Side-chain edits in a minibinder against a Pseudomonadota PEP-CTERM/exosortase system-associated acyltransferase

The surface covered by the binder was a largely helical patch of the target, a PEP-CTERM/exosortase system-associated acyltransferase from Pseudomonadota, where nonpolar side chains lay among polar and charged ones. The binder was a three-helix miniprotein of 63 residues. All structures and changes in binding were computed, and none was measured in the laboratory.

Target sequence: MNRQKQSFDHCFEVFLADTPESKKIHYQLRYRVYCDEMGFDDTEQFPAQQEIDEWDKSAVHFLVRHKYTQQWLGGLRMVMPKGHVFPFQESSSSHQRLPNGRYKNSVEISRLCVIKEARRFAFRNSAVEVAEENRKISFLHDYRNINRDIMWGLYRAAAVYSVQQGIKHWYMLADPALAYSIKKQGLDIQQLGDASRQSARLLYYLNTKQVLENSLWFEGYRHDFRLYSDIATDVPVDMRGRQVKQIGVISYVSRI

Starting binder sequence: EFDPDSDDDWDRLIDLTLDNLEEKYGDDFDAIERAVAELVSFMGDEEAEAWEAALEEFKRKRQ

The two are predicted to dock like this:
């Protein structure tokens, strides 16, 4: 009963980060999670308060925000292969090569993050104390497991994009405990190769069609994603006062 | 082998994960705590609570 009244789509929206400004939101969220939750000491490595690496420029990024407060809560990255190379081949002890034809319809999923304060805000904030219009929002905010469901909303958006682009294969480095949590939710995440003792994270595989066809989505993840550029009120202008077109990614999403 | 619906299997997984983190970080419990916090940030509330409880017991045994 409660499940049908508390859907992801009532609380949250997912966006394709189709502008440089929107990708920056993901870099800032990653920095915030690593500095606030992980507490790593190398803040000097990120003087602009953005966690970024060499793969981010050419990657596709997805963002999730709270629908009514418009607060950005999390993100996900899809890395396209660079020739025949993915980040997992450089950062893990696994040197697993894929067949050459496999690379063009494969991506690496990484940089999944959800801010801790947003979880507390999203389901523990008793907005019932506010005006009548906010009671509708408060009812949606009384939603348990919201941080997990934000992750699922991001996965669904990425899967929709993947199928539209002919991407069939997801690769990801993940902690085995997270992989088993994903498997518990009904996604057939598969470990590739033997376990390595050199890293806490192992290489996993998901088929994008299986992800998208999972019944998990039927009751509250019915919207795919929006373009960030569709909500931007401060679209950059060139020196002649004309609006700057979004780079690259728009052509893929416009076919949805 | 691993049954996602088995509490015993989850308990063993948590213990194995904490042992692996101890092997990696030694007695740097702040680093172990941060690793667990990152992991549970993608889990549901019930799962996160189980990990937090196991971490507190893990730390107590190693004072």
């Amino acid at each position: 009963m409660n499940r049908q009244k508390q859907s992801f789509d009532h609380c949250f929206e997912v966006f394709l980060a189709d502008t440089p400004e929107s990708k920056k939101i993901h870099y800032q969220l990653r920095y915030r999670v690593y500095c606030d939750e992980m507490g790593f000491d190398d803040t000097e490595q990120f003087p602009a308060q953005q966690e970024i690496d060499e793969w981010d420029k050419s990657a596709v990024h997805f963002l999730v925000r709270h629908k009514y407060t418009q607060q950005w809560l999390g993100g996900l990255r899809m890395v396209m292969p660079k020739g025949h190379v993915f980040p997992f081949q450089e950062s893990s002890s696994s040197h697993q090569r894929l067949p050459n034809g496999r690379y063009k319809n494969s991506v690496e999923i990484s940089r999944l993050c959800v801010i801790k304060e947003a979880r507390r805000f999203a389901f523990r904030n008793s907005a019932v104390e506010v005006a009548e219009e906010n009671r509708k929002i408060s009812f949606l905010h009384d939603y348990r497991n919201i941080n997990r469901d934000i992750m699922w909303g991001l996965y669904r958006a990425a899967a929709v994009y993947s199928v539209q682009q002919g991407i069939k294969h997801w690769y990801m480095l993940a902690d085995p405990a997270l992989a088993y949590s994903i498997k518990k939710q009904g996604l057939d995440i598969q470990q590739l190769g033997d376990a390595s003792r050199q890293s806490a994270r192992l290489l996993y595989y998901l088929n994008t069609k299986q992800v998208l066809e999972n019944s998990l989505w039927f009751e509250g993840y019915r919207h795919d994603f929006r373009l960030y550029s569709d909500i931007a009120t401060d679209v950059p202008v060139d020196m002649r006062g004309r609006q700057v077109k979004q780079i690259g990614v728009i052509s893929y999403v416009s076919r949805i | 082998e691993f049954d996602p619906d088995s509490d015993d299997d989850w308990d063993r997984l948590i213990d194995l994960t904490l042992d692996n983190l101890e092997e990696k970080y030694g007695d740097d419990f702040d680093a172990i705590e941060r690793a667990v916090a990152e992991l549970v940030s993608f889990m549901g509330d019930e799962e996160a609570e189980a990990w937090e409880a196991a971490l507190e017991e893990f730390k107590r045994k190693r004072q």

Each variant was made from the template, meaning the best design up to that point, and was compared with it.

1. With E47L applied, binding to the target was presumably reduced. Binder Glu47, in helix 3, had formed a hydrogen bond with target Ser181, which a leucine side chain cannot do. The variant could not be placed reliably on the target, so the loss of that bond was only a likely cause. Glu47 was retained.

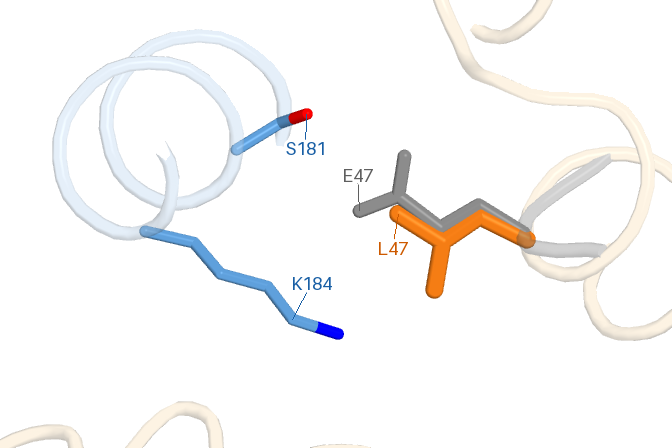
E47L laid onto the template's pose near target Ser181 and Lys184, with the old side chain in gray, the new one in orange and target residues in blue. In every panel, a dashed line is a polar contact in that particular model; the discussion ignores those that don't recur across predictions.

2. The predicted effect of M43R was strongly unfavorable for binding. Binder Met43, in the loop between helices 2 and 3, had rested against target Ala177. Arginine gave no dependable binding pose, possibly because its charged group was ill suited to this nonpolar contact. The edit was discarded.

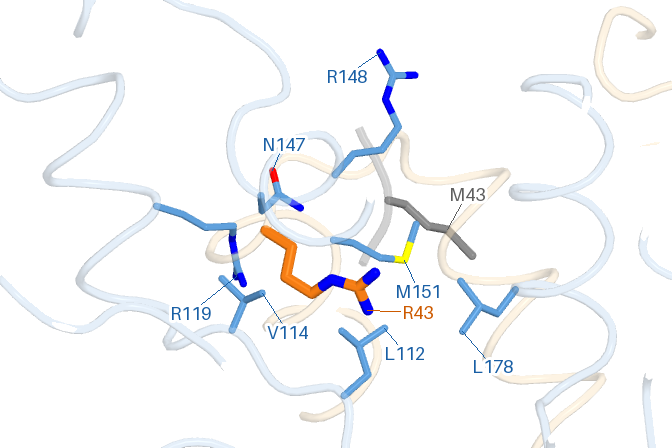
M43R laid onto the template's pose, with target residues including Leu112, Arg148, Met151 and Leu178.

3. The interface after R34D was predicted to be about as stable as before. Binder Arg34, in helix 2, had lain against target Met38 and hydrogen-bonded to its backbone, whereas aspartate made no persistent contact. Those interactions apparently contributed little in this pose, and the template was unchanged.

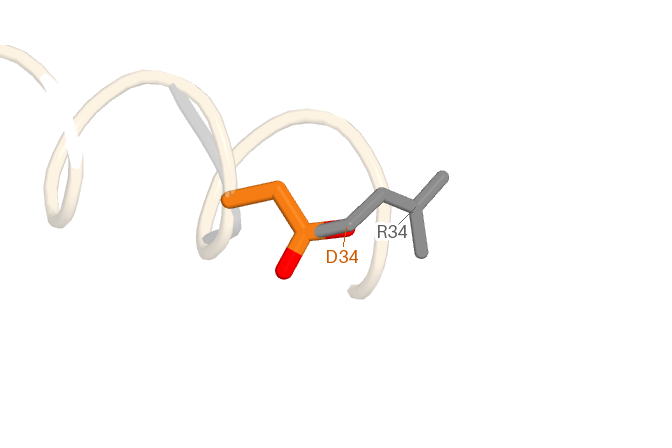
R34D, with the old binder laid onto the new pose and no target residue near enough to be drawn.

4. M43K probably impaired binding severely. Lysine replaced the binder's loop methionine beside target Ala177, and no reliable pose resulted. Lysine is similarly long and flexible, which suggested that its charge was the difficulty. Met43 stayed.

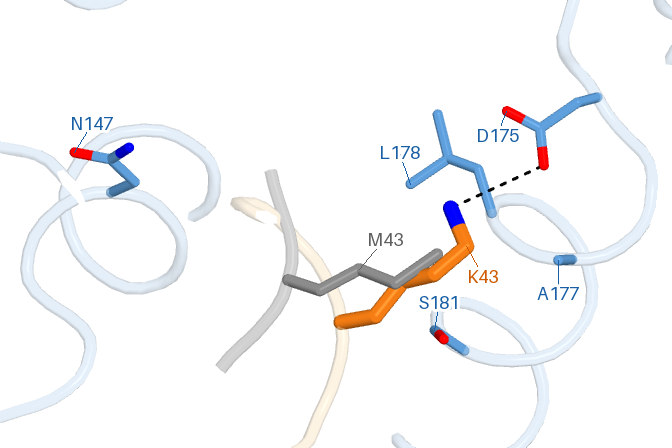
M43K with target Asn147, Asp175, Ala177, Leu178 and Ser181.

5. With M43S in the same loop, predicted binding was reduced, and the pose was again uncertain. Serine is uncharged but short and polar, so it probably could not reproduce methionine's packing against target Ala177. The edit was not kept.

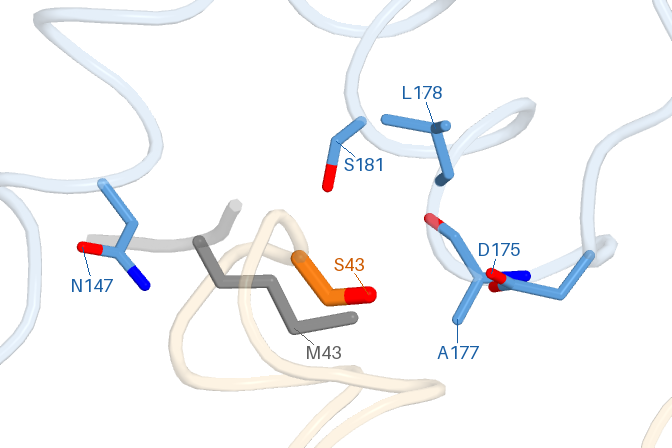
M43S with target Asn147, Asp175, Ala177, Leu178 and Ser181.

6. The computed effect of L13A was strongly favorable for binding. In helix 1, binder Leu13 had touched target Ala177 and Tyr180; alanine kept only the Tyr180 contact, and the pose shifted. Binder Leu16 now met target Pro176, while binder Thr17 lay against target Asp175 and hydrogen-bonded to the backbone of Ala177. Contacts of binder Trp10 with target Ser181 and binder Leu39 with target Ala177 were lost. The smaller side chain seemingly let helix 1 settle into a better position. This variant became the template.

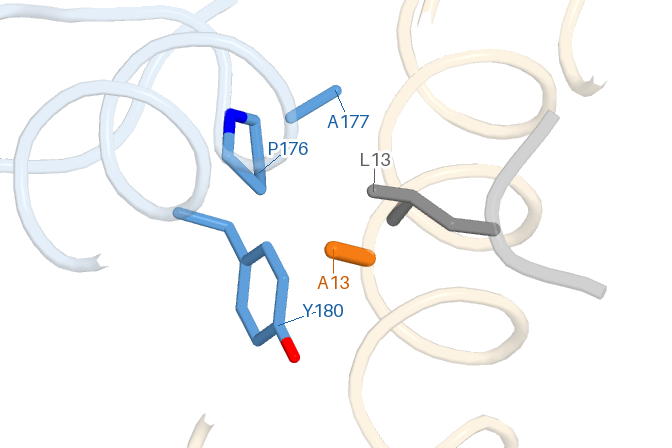
L13A with target Pro176, Ala177 and Tyr180.

7. The modelled interface after R34G was less stable. Binder Arg34 now only grazed target Glu37 and Met38, and glycine remained marginally in touch with Met38, while binder Asp45 gained a hydrogen bond to target Asn145. These contacts did not explain the decline, although glycine's flexibility may have weakened helix 2. Arg34 was retained.

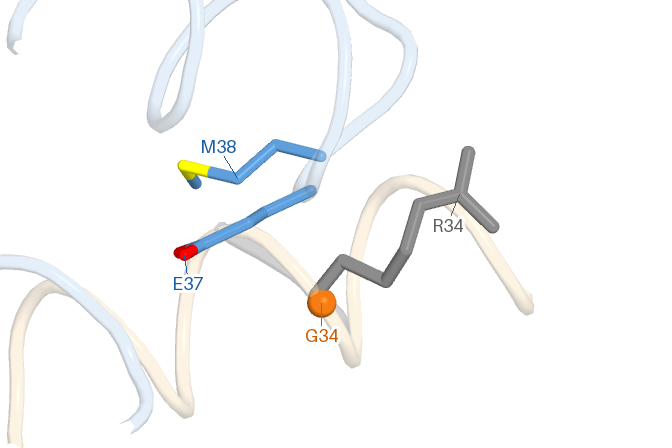
R34G with target Glu37 and Met38.

8. R34E probably impaired binding greatly. In place of arginine's glancing contacts with target Glu37 and Met38, glutamate formed a salt bridge with target Lys116, which did not account for the loss. Repulsion from Glu37 was possible but doubtful, since aspartate had been tolerated here before the pose shifted. The edit was dropped.

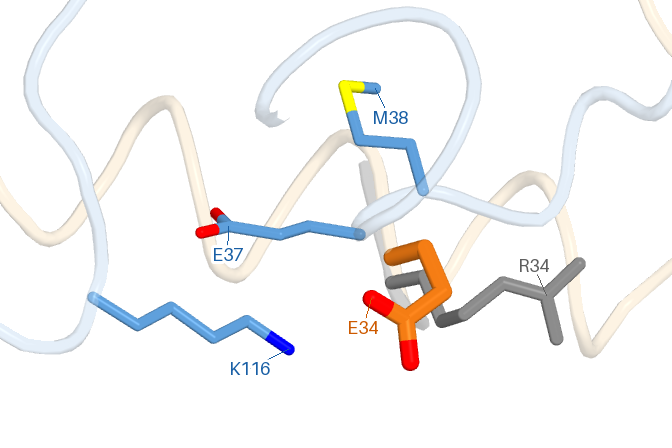
R34E with target Glu37, Met38 and Lys116.

9. With A35F applied, binding was presumably weakened. Binder Ala35, in helix 2, had touched target Phe40. Phenylalanine reached target Asp175 as well, and the backbones of binder Ser41 and target Arg148 became hydrogen-bonded. The added contacts left the result unexplained, though a bulky ring beside a carboxylate may have carried a cost. Ala35 stayed.

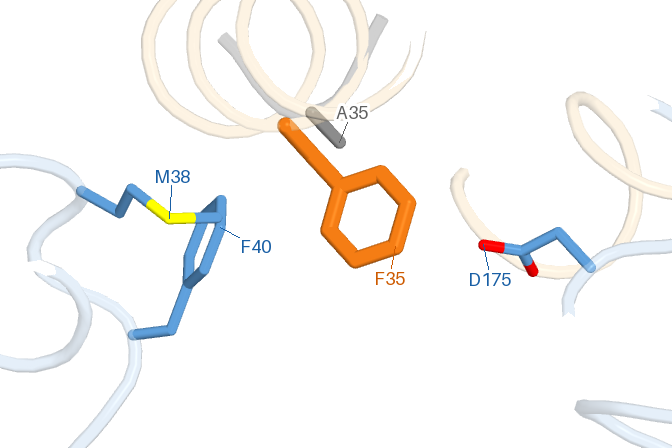
A35F with target Met38, Phe40 and Asp175.

10. The predicted effect of W10R was highly favorable for binding. At this helix 1 position, both tryptophan and arginine lay against target Tyr180. The gains appeared in the binder's N-terminal loop, where Phe2 met target Pro176, and Pro4 both touched target Lys184 and accepted a hydrogen bond from it through its backbone. Arginine may have preserved the tyrosine contact while letting that loop approach. The edit joined L13A in the template.

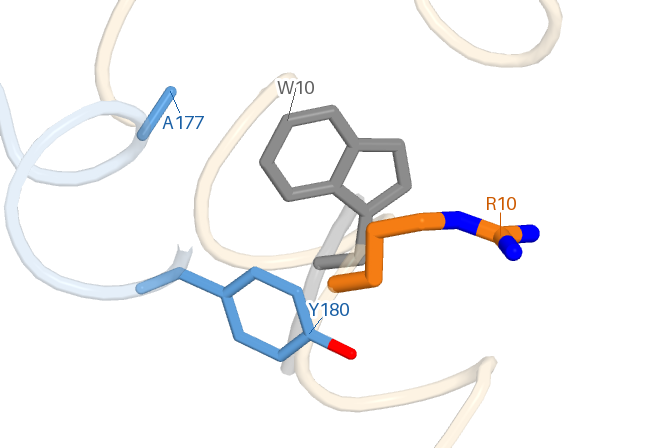
W10R with target Ala177 and Tyr180.

11. The interface after A13L was predicted to be much less stable. Binder Ala13 by now sat against target Pro176, and the restored leucine touched both Pro176 and Tyr180. Binder Ser6, Ser41 and Met43 gained contacts, but binder Phe2 and Leu16 parted from target Pro176, and binder Thr17 from target Asp175. As in variant 6, bulk here appeared to hinder the seating of helix 1. Ala13 was kept.

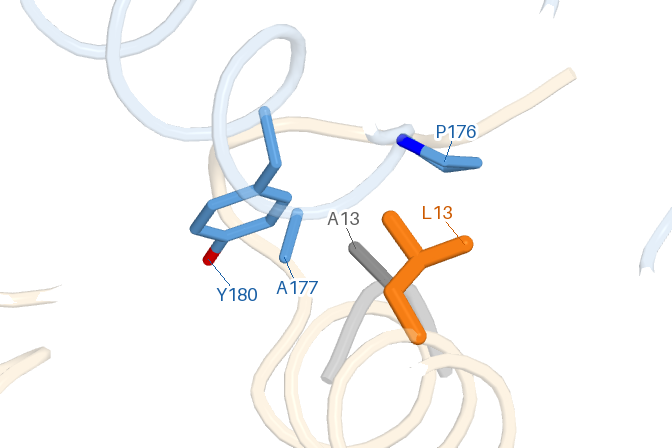
A13L with target Pro176, Ala177 and Tyr180.

12. E1N probably made little difference to binding. The binder's N-terminal glutamate had only brushed target Gln191. Asparagine lay against target Gln190 and hydrogen-bonded to it and to the Gln191 backbone. Such bonds at a mobile chain end may barely outweigh those made with water. The edit was not carried forward.

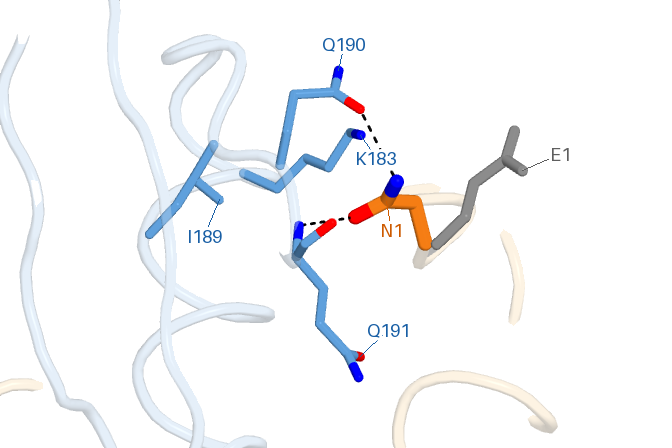
E1N with target Lys183, Ile189, Gln190 and Gln191.

13. With W51M applied, predicted binding was enhanced. Methionine in helix 3 kept tryptophan's contact with target Ala177. Target Ser181 gained packing from binder Met43 and a hydrogen bond with the backbone of binder Gly44. Binder Arg34 bonded to the backbone of target Glu37, although it and binder Glu38 left target Met38, and binder Pro4 lost its hydrogen bond to target Lys184. The slimmer side chain may have let the loop before helix 3 fit more closely. The edit entered the template.

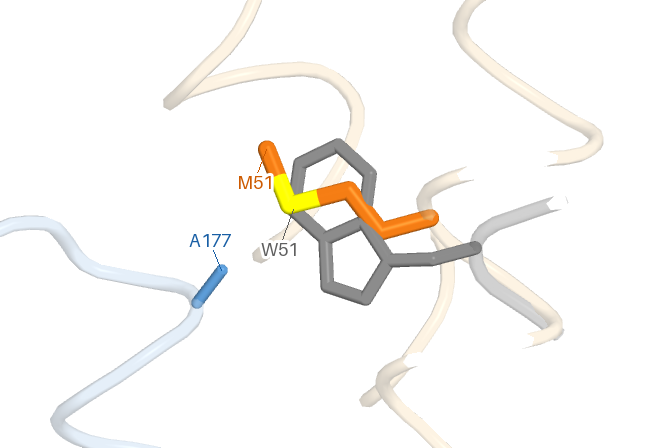
W51M with target Ala177.

14. The computed effect of M43N was strongly unfavorable for binding. Binder Met43 had come to rest against target Ala177, Leu178 and Ser181, of which asparagine reached only Ser181. Binder Glu47 also lost its hold on Ser181, and binder Arg34 exchanged its bond to target Glu37 for contact with target Met38. Like the earlier edits of Met43, this pointed to a need for a long, nonpolar side chain, and methionine was retained.

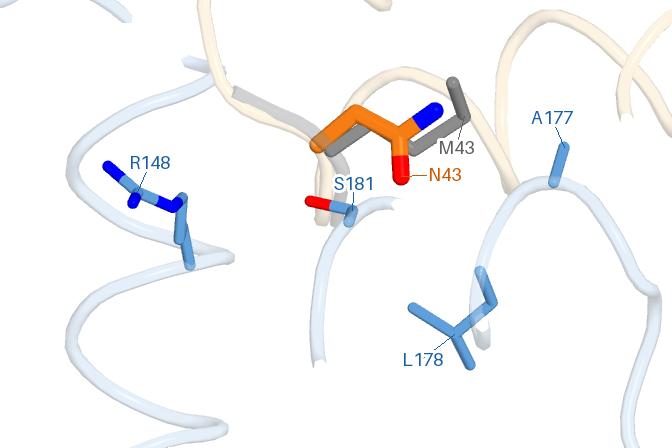
M43N with target Arg148, Ala177, Leu178 and Ser181.

15. The modelled interface after E23L was about as stable as before. Binder Glu23, in helix 1, had touched target Ser199, and leucine touched the neighboring Gln198 instead. This contact with a target loop seemed fairly indifferent to charge. The template was unchanged.

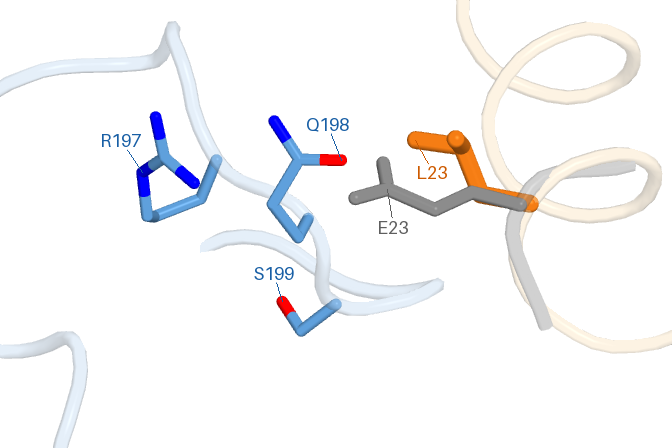
E23L with target Arg197, Gln198 and Ser199.

The best design overall was variant 13, which carried W10R, L13A and W51M. Its interface was modelled with confidence, and its predicted binding was far better than that of the starting design.

Final binder sequence: EFDPDSDDDRDRAIDLTLDNLEEKYGDDFDAIERAVAELVSFMGDEEAEAMEAALEEFKRKRQ

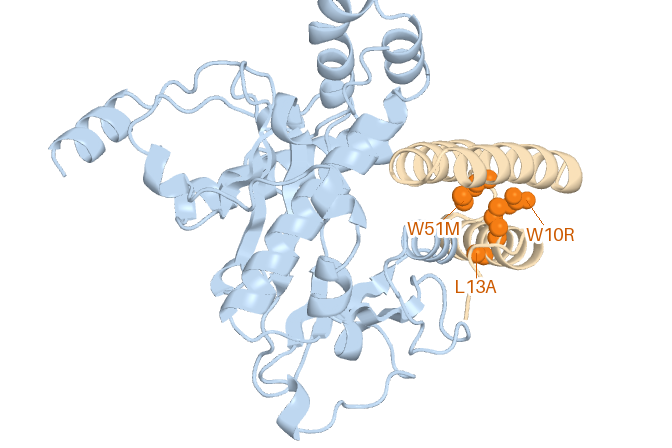
The whole final complex, with the target in pale blue, the binder in pale orange and side chains that differ from the start as orange spheres.

The predictions favored a binder fitted closely around the target segment from Asp175 to Lys184. In helix 1, this meant a small residue at position 13, with Leu16 and Thr17 against target Asp175 to Ala177, and arginine rather than tryptophan at position 10 beside target Tyr180. Further along the binder, they favored flexible, nonpolar methionines at positions 43 and 51 against target Ala177, and glutamate at position 47, which in the final model bonded to target Ser181 and Lys184. Binder Phe42 covered target Leu112, Val114 and Met151, although, like Leu16 and Thr17, it was never varied. The predictions disfavored charged or short polar residues at binder position 43, leucine at 13 or 47, phenylalanine at 35, and glycine or glutamate at 34. Added contacts alone were a poor guide to predicted binding.